# Shaping a nanobody against Cas2

The surface this nanobody initially covers spans strands, loops and a short helix, with hydrophobic side chains set among acidic and polar ones. It belongs to Cas2, a CRISPR-associated endoribonuclease from Cyanophyceae. Every structure and outcome here is a computed prediction, and none is an assay result.

Target: MRGVKSTFIFDSQQKSPEAITHTGQKIDVFYVVTYDIVCDRRRKKVSDLLEGYGQRVQYSVFECVLTKAQYKQLCTRMKERVNLDEDSIRFYPISDHTLGQVELWGGKDLTKPPSSTIV

Starting nanobody, the first lead: QVQLVESGGGLVQAEGSLRLSCLVSGDVSNYFFMGWYRQAPGKQREFVARIFRKGGINYADSVRGRFTISKDNSKKTLYLQMGSLQPEDTAVYYCRLVSRGFYWGQGTQVTVSS

The two are predicted to dock like this:
Amino acid sequence: MRGVKSTFIFDSQQKSPEAITHTGQKIDVFYVVTYDIVCDRRRKKVSDLLEGYGQRVQYSVFECVLTKAQYKQLCTRMKERVNLDEDSIRFYPISDHTLGQVELWGGKDLTKPPSSTIV
Amino acid sequence: QVQLVESGGGLVQAEGSLRLSCLVSGDVSNYFFMGWYRQAPGKQREFVARIFRKGGINYADSVRGRFTISKDNSKKTLYLQMGSLQPEDTAVYYCRLVSRGFYWGQGTQVTVSS
């Protein structure tokens, strides 16, 4: 871990807006998680698992936002659900720089999400 | 540019309720998610709730069932309805929007007294 914040009084002395990203370390990381799973039952278990961490954006593609601990937890739980002799899973961490360059074509935007009907 | 302004914080007794608001200004036509995070004194900022562009919602385990995230697109406002508040919910609450850029609000203080 580079830039460990505990080495400086930086976060405690600089309770300015910049303290949001303590030593420059990300609170969480954006991941694209993709899978190719042949068994229908395993595929459903994997998609149900991923619903707890992110948003399905295509049939076998989820966008997840994970802390380091959540990533480890997800990996452990994923191993319990897949057969690595037959299935493939890919976890792509997306840096801030790269995320800013992502193009989103098609699909719905937030202007119609069901959340406006929940509360 | 995008700006986020939180409001609705305050002092409340345990088991009470508060509703936080986050007014979003600027161009937000495309984004990945919005959410609420919090930071208690001496602690790291932690995730509370998020809502994805396509409507998916996640909650931290510590708030599931007590907090509800929502938004009103016509008002460009993200909400956090907080119920059954406990002293350990005391923190500065921050609104976050992730799009082509990463945006945080200034924070609003929530204090829950026992």

Numbering is sequential along each chain, not by an antibody scheme. Swaps are always in the binder, and each mutant is built on and compared with the current lead.

## 1. Phe33Tyr + Val98Trp

Q: What does Phe33Tyr + Val98Trp do?

A: It is predicted to weaken binding sharply. In the lead, CDR1's Phe33 rests on target Phe30 and Val65, while CDR3's Val98 grazes target Leu99. The mutant has no reliable placement, perhaps because larger side chains crowd this hydrophobic patch.

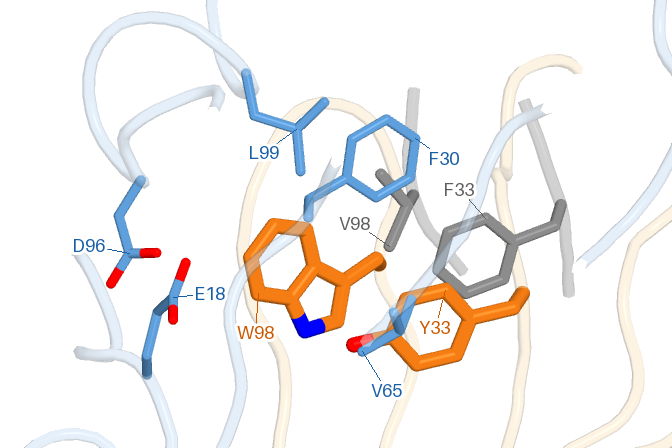
Phe33Tyr + Val98Trp near target Phe30, Val65 and Leu99, with old side chains gray, new ones orange and target residues blue. These views use one predicted model apiece and draw its polar contacts as dashes; the text counts only contacts that most of the models share.

## 2. Phe52Met + Arg53Leu + Lys54Leu

Q: How does CDR2 take Phe52Met + Arg53Leu + Lys54Leu?

A: Predicted binding is greatly reduced. The lead's Phe52 lies against target Gly54, Gln55 and Val65, its Arg53 against target Asp109, and its Lys54 against target Gln55. No dependable complex emerges, and losing two positive charges near an acidic residue may contribute.

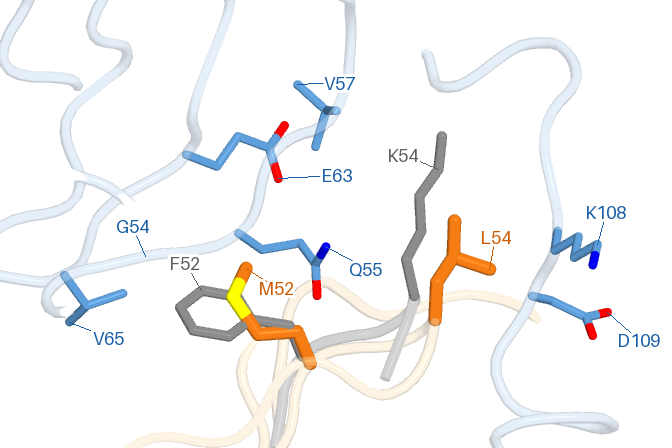
Phe52Met and Lys54Leu overlaid on the lead's pose, near target Gly54, Gln55 and Val65.

## 3. Gly56Asp + Phe102Tyr

Q: What follows from Gly56Asp + Phe102Tyr?

A: The modelled interaction gets much weaker. Binder Gly56 normally makes a backbone hydrogen bond to target Gln55, and CDR3's Phe102 sits against target Asp96 and Leu99. With the mutant's position uncertain, either the new charge or the new hydroxyl could be responsible.

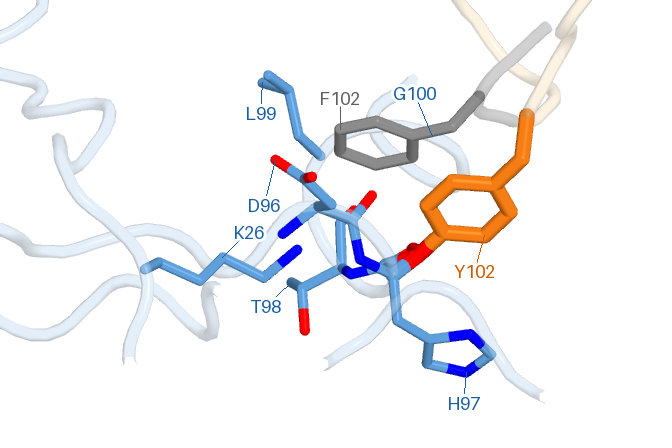
Phe102Tyr beside target Asp96 and Leu99.

## 4. Met34Arg + Arg100Tyr

Q: How does Met34Arg + Arg100Tyr fare?

A: Predicted binding drops steeply, with no settled pose. Binder Met34 has no lasting target contact, while binder Arg100 forms a salt bridge with target Glu103. Tyrosine cannot supply that charge, and arginine at 34 may disturb the nanobody's core.

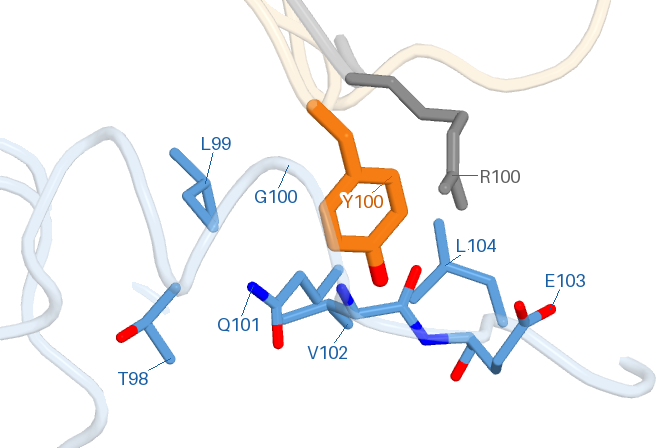
Arg100Tyr overlaid on the lead's pose, near target Glu103.

## 5. Arg50Lys + Ile57Leu

Q: What about the conservative pair Arg50Lys + Ile57Leu?

A: It is predicted to weaken binding greatly. In CDR2, Arg50 pairs with target Asp28 and leans on target Val65, while Ile57 brushes target Ile118. The mutant cannot be placed confidently. Lysine keeps the charge, so arginine's reach and multiple hydrogen-bond donors may matter.

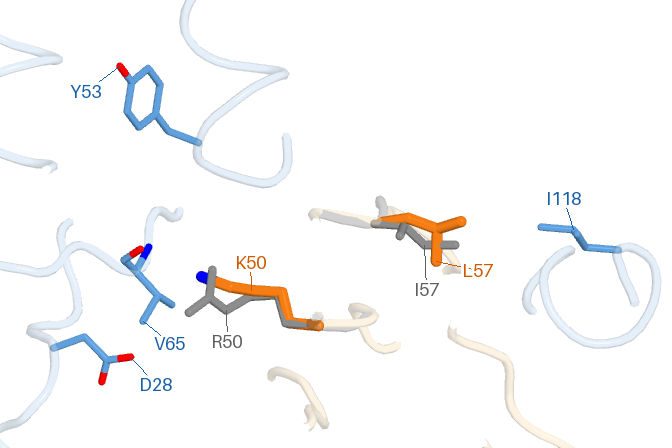
Arg50Lys + Ile57Leu overlaid on the lead's pose, near target Asp28, Val65 and Ile118.

## 6. Phe52Gln + Gly55Leu + Gly56Ser

Q: What comes of Phe52Gln + Gly55Leu + Gly56Ser?

A: Predicted binding is reduced. In a shifted pose, binder Gln52 gives up packing on target Gly54 and Val65 but hydrogen-bonds to the backbone of target Glu63. Binder Ser56 bonds to the backbone of target Gly54, and binder Leu55 makes only glancing contact. The new bonds apparently do not repay what is lost.

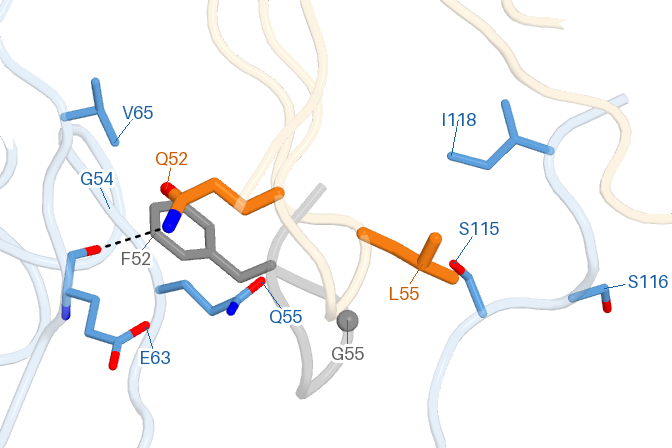
Phe52Gln and Gly55Leu near target Gln55, Glu63 and Val65.

## 7. Phe33Trp + Gly56Asp

Q: Where does Phe33Trp + Gly56Asp lead?

A: The modelled interaction gets far weaker, and no trustworthy pose remains. Tryptophan may be too bulky for binder Phe33's place on target Phe30 and Val65. Gly56Asp also appears in mutant 3, however, so it could explain both results.

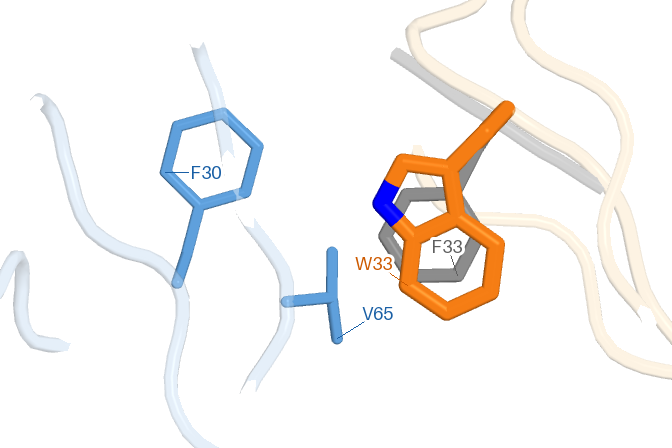
Phe33Trp overlaid on the lead's pose, against target Phe30 and Val65.

## 8. Phe32Asp + Gly55Arg + Phe102Leu

Q: What is the effect of Phe32Asp + Gly55Arg + Phe102Leu?

A: Predicted binding falls heavily, leaving the placement unresolved. CDR1's Phe32 nestles among target Phe30, Leu99, Val102 and Leu104, probably poor surroundings for a charge. The other swaps enlarge binder Gly55 and remove the ring that meets target Asp96 and Leu99, so the cause is unclear.

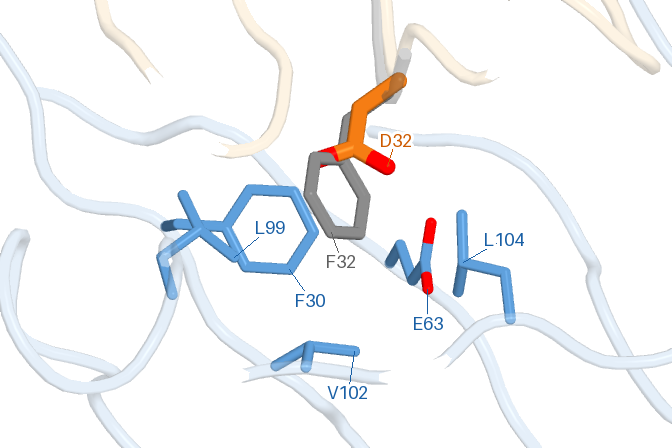
Phe32Asp overlaid on the lead's pose, among target Phe30, Leu99, Val102 and Leu104.

## 9. Ile51Val + Gly55Ala

Q: What happens with Ile51Val + Gly55Ala?

A: The pair is predicted to weaken binding. Binder Ile51 has no steady target contact, and binder Gly55 only skims target Gln55 and Pro113. Contacts do not explain why the pose becomes uncertain, though CDR2 may need glycine's flexibility.

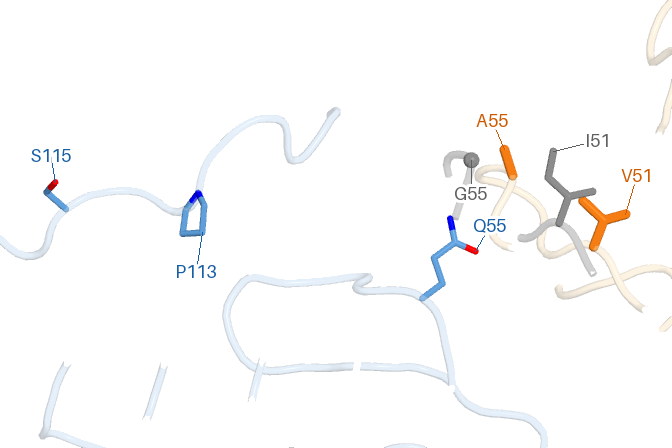
Ile51Val + Gly55Ala near target Gln55 and Pro113.

## 10. Ile51Leu + Phe102Arg

Q: How does Ile51Leu + Phe102Arg compare?

A: The modelled interaction gets weaker. The binder shifts, and its Leu51 still makes no steady contact. Its Arg102 hydrogen-bonds to the backbone of target Asp96 but loses the packing on target Leu99, which suggests the hydrophobic contact is worth more.

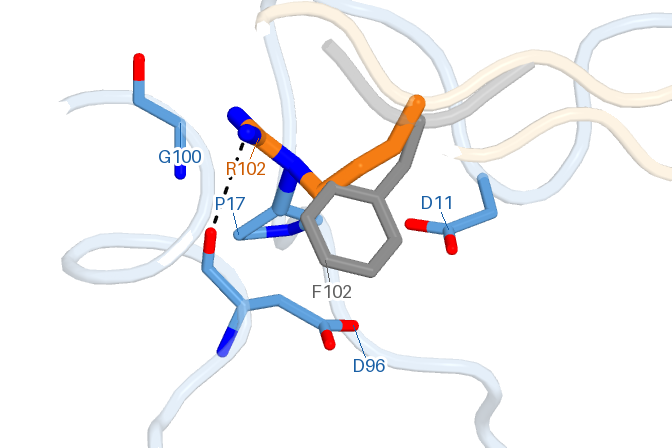
Phe102Arg near target Asp96 and Gly100, with the old binder overlaid on the new pose.

## 11. Lys54Tyr + Gly56Asn

Q: What does Lys54Tyr + Gly56Asn bring?

A: Predicted binding is improved, making this the current lead. In an adjusted pose, binder Tyr54 extends its packing from target Gln55 to Val57 and gains a backbone hydrogen bond to target Thr111. Binder Asn56 keeps the backbone bond to target Gln55 and adds bonds to target Glu51 and the backbones of Glu51 and Gly54. Unlike aspartate, its neutral amide can donate hydrogen bonds, which plausibly suits these oxygens.

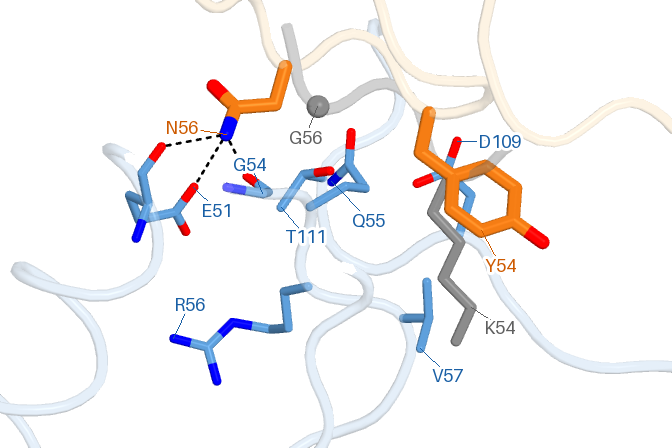
Lys54Tyr + Gly56Asn near target Glu51, Gly54, Gln55, Val57 and Thr111.

## 12. Phe32Val + Phe52Met + Asn58Gln

Q: What results from Phe32Val + Phe52Met + Asn58Gln?

A: Predicted binding is sharply reduced. Of the old ring's partners, binder Val32 retains only target Phe30. Binder Met52 touches target Gln55, Glu63 and Val65, and binder Gln58 reaches the backbone of target Tyr53. The pose moves, costing binder Gly55 its bond to target Gln55 and binder Asn56 its bond to the backbone of target Glu51. These losses may outweigh the gains.

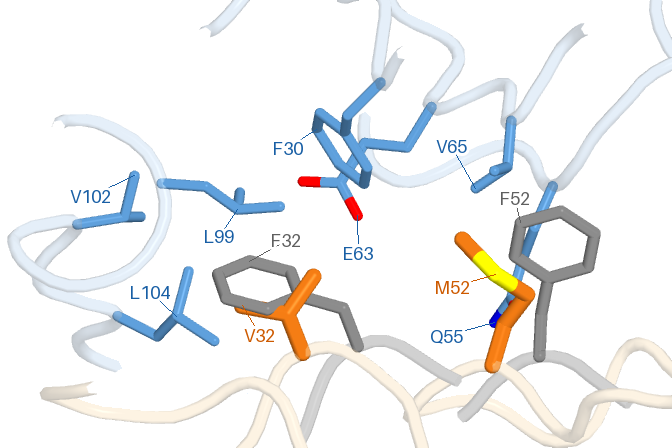
Phe32Val and Phe52Met near target Phe30, Gln55, Glu63 and Val65.

## 13. Phe32Val + Phe33Met

Q: How does CDR1 respond to Phe32Val + Phe33Met?

A: The modelled interaction gets stronger, and this mutant becomes the current lead. Binder Val32 keeps only target Phe30, and binder Met33 only target Val65. As the nanobody resettles, its Arg50 trades the salt bridge with target Asp28 for hydrogen bonds to target Gln70 and the backbones of Tyr53 and Val65. Slimmer side chains may permit this new seating.

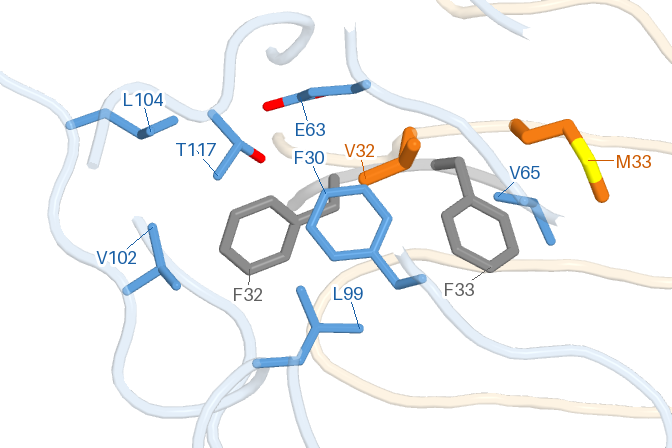
Phe32Val + Phe33Met beside target Phe30 and Val65.

## 14. Phe52Met + Asn58Gln + Arg96His

Q: What changes with Phe52Met + Asn58Gln + Arg96His?

A: The trio is predicted to strengthen binding and becomes the current lead. Binder Met52 stays on target Gly54 and Gln55, while the longer binder Gln58 bonds to the backbone of target Gly54 as well as Glu51. CDR3's His96 replaces a salt bridge to target Asp28 with a hydrogen bond, and the shifted pose brings binder Phe102 against that aspartate. Two of these swaps also appear in mutant 12, so their value seems to depend on context.

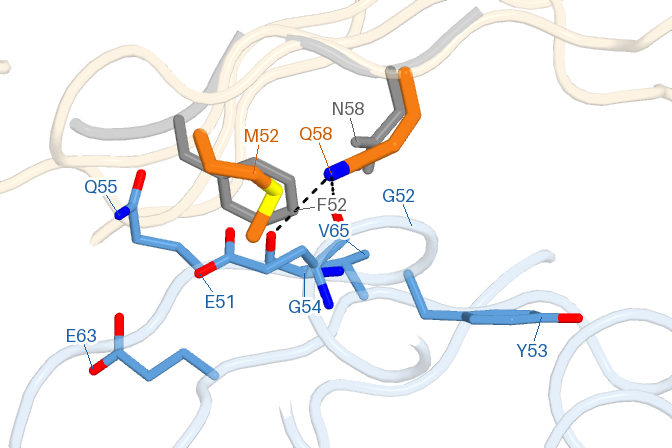
Phe52Met and Asn58Gln along target Glu51 to Gln55.

## 15. Tyr54Lys + Gly55Asp

Q: How does Tyr54Lys + Gly55Asp turn out?

A: Predicted binding is reduced. The pose shifts, and binder Lys54 holds on to target Gln55 but loses target Val57. Binder Asp55 lacks glycine's backbone bond to target Gln55. Either loss could loosen the loop's grip.

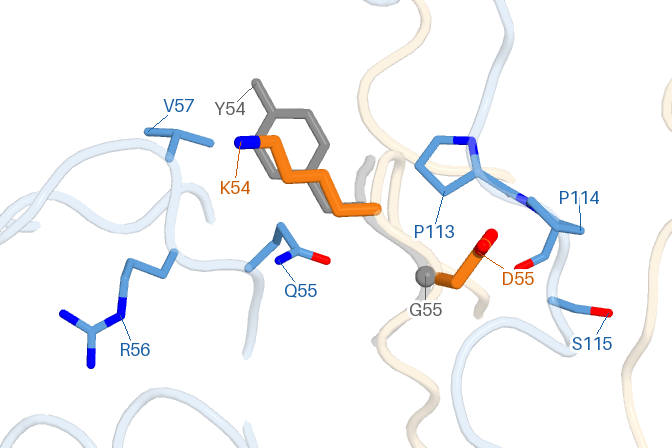
Tyr54Lys + Gly55Asp near target Gln55 and Val57, with the old binder overlaid on the new pose.

## 16. Asn56Ser + Gln58Asn

Q: What do the shorter side chains of Asn56Ser + Gln58Asn do?

A: They are predicted to weaken binding. Binder Ser56 bonds to target Gln55 but no longer to Glu51 or Gly54. Binder Asn58 bonds to the backbones of target Glu51 and Gly52, losing Gly54. With the pose altered, binder Arg53 also loses its salt bridge to target Glu63. Reach appears to matter here.

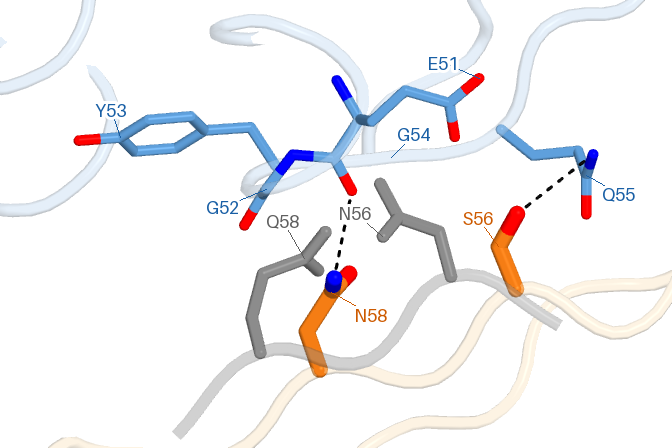
Asn56Ser + Gln58Asn along target Glu51 to Gln55.

## What this target wants

Mutant 14 is the best overall, with a confidently modelled interface and predicted binding far stronger than the start's. It carries Phe32Val + Phe33Met + Phe52Met + Lys54Tyr + Gly56Asn + Asn58Gln + Arg96His.

Final nanobody: QVQLVESGGGLVQAEGSLRLSCLVSGDVSNYVMMGWYRQAPGKQREFVARIMRYGNIQYADSVRGRFTISKDNSKKTLYLQMGSLQPEDTAVYYCHLVSRGFYWGQGTQVTVSS

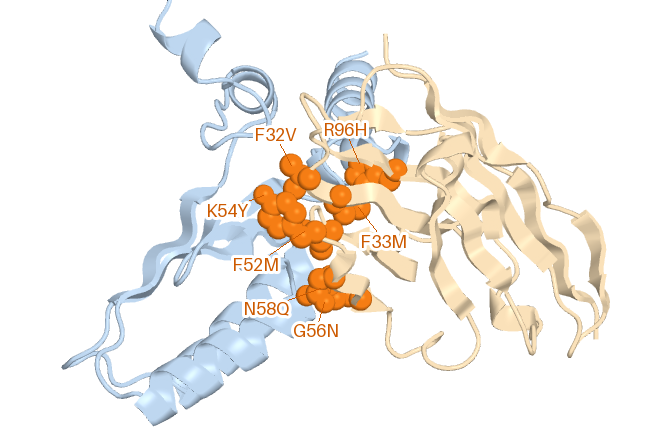
The final complex, with the target pale blue, the binder pale orange and side chains that differ from the start as orange spheres.

No swap is tested alone, so the evidence supports combinations. The predictions favor a CDR2 that follows target Glu51 to Val57, with hydrogen-bond donors at binder Arg50, Asn56 and Gln58, packing from Met52 and Tyr54, and flexibility at Gly55. Binder Arg53 supplies a positive charge for target Glu63.

Elsewhere they favor modest hydrophobic side chains at binder 32 and 33, covering target Phe30 and Val65, and binder Phe102 against target Phe30, Asp96 and Leu99. Binder His96 and framework Tyr37 hydrogen-bond to target Asp28, while framework Arg45 and Trp104 cover target Ile27.

On the binder, the predictions argue against larger rings at 33, aspartate at 32 or 56, shortening the amides at 56 and 58 together, and replacing Arg50, Gly55 or Phe102.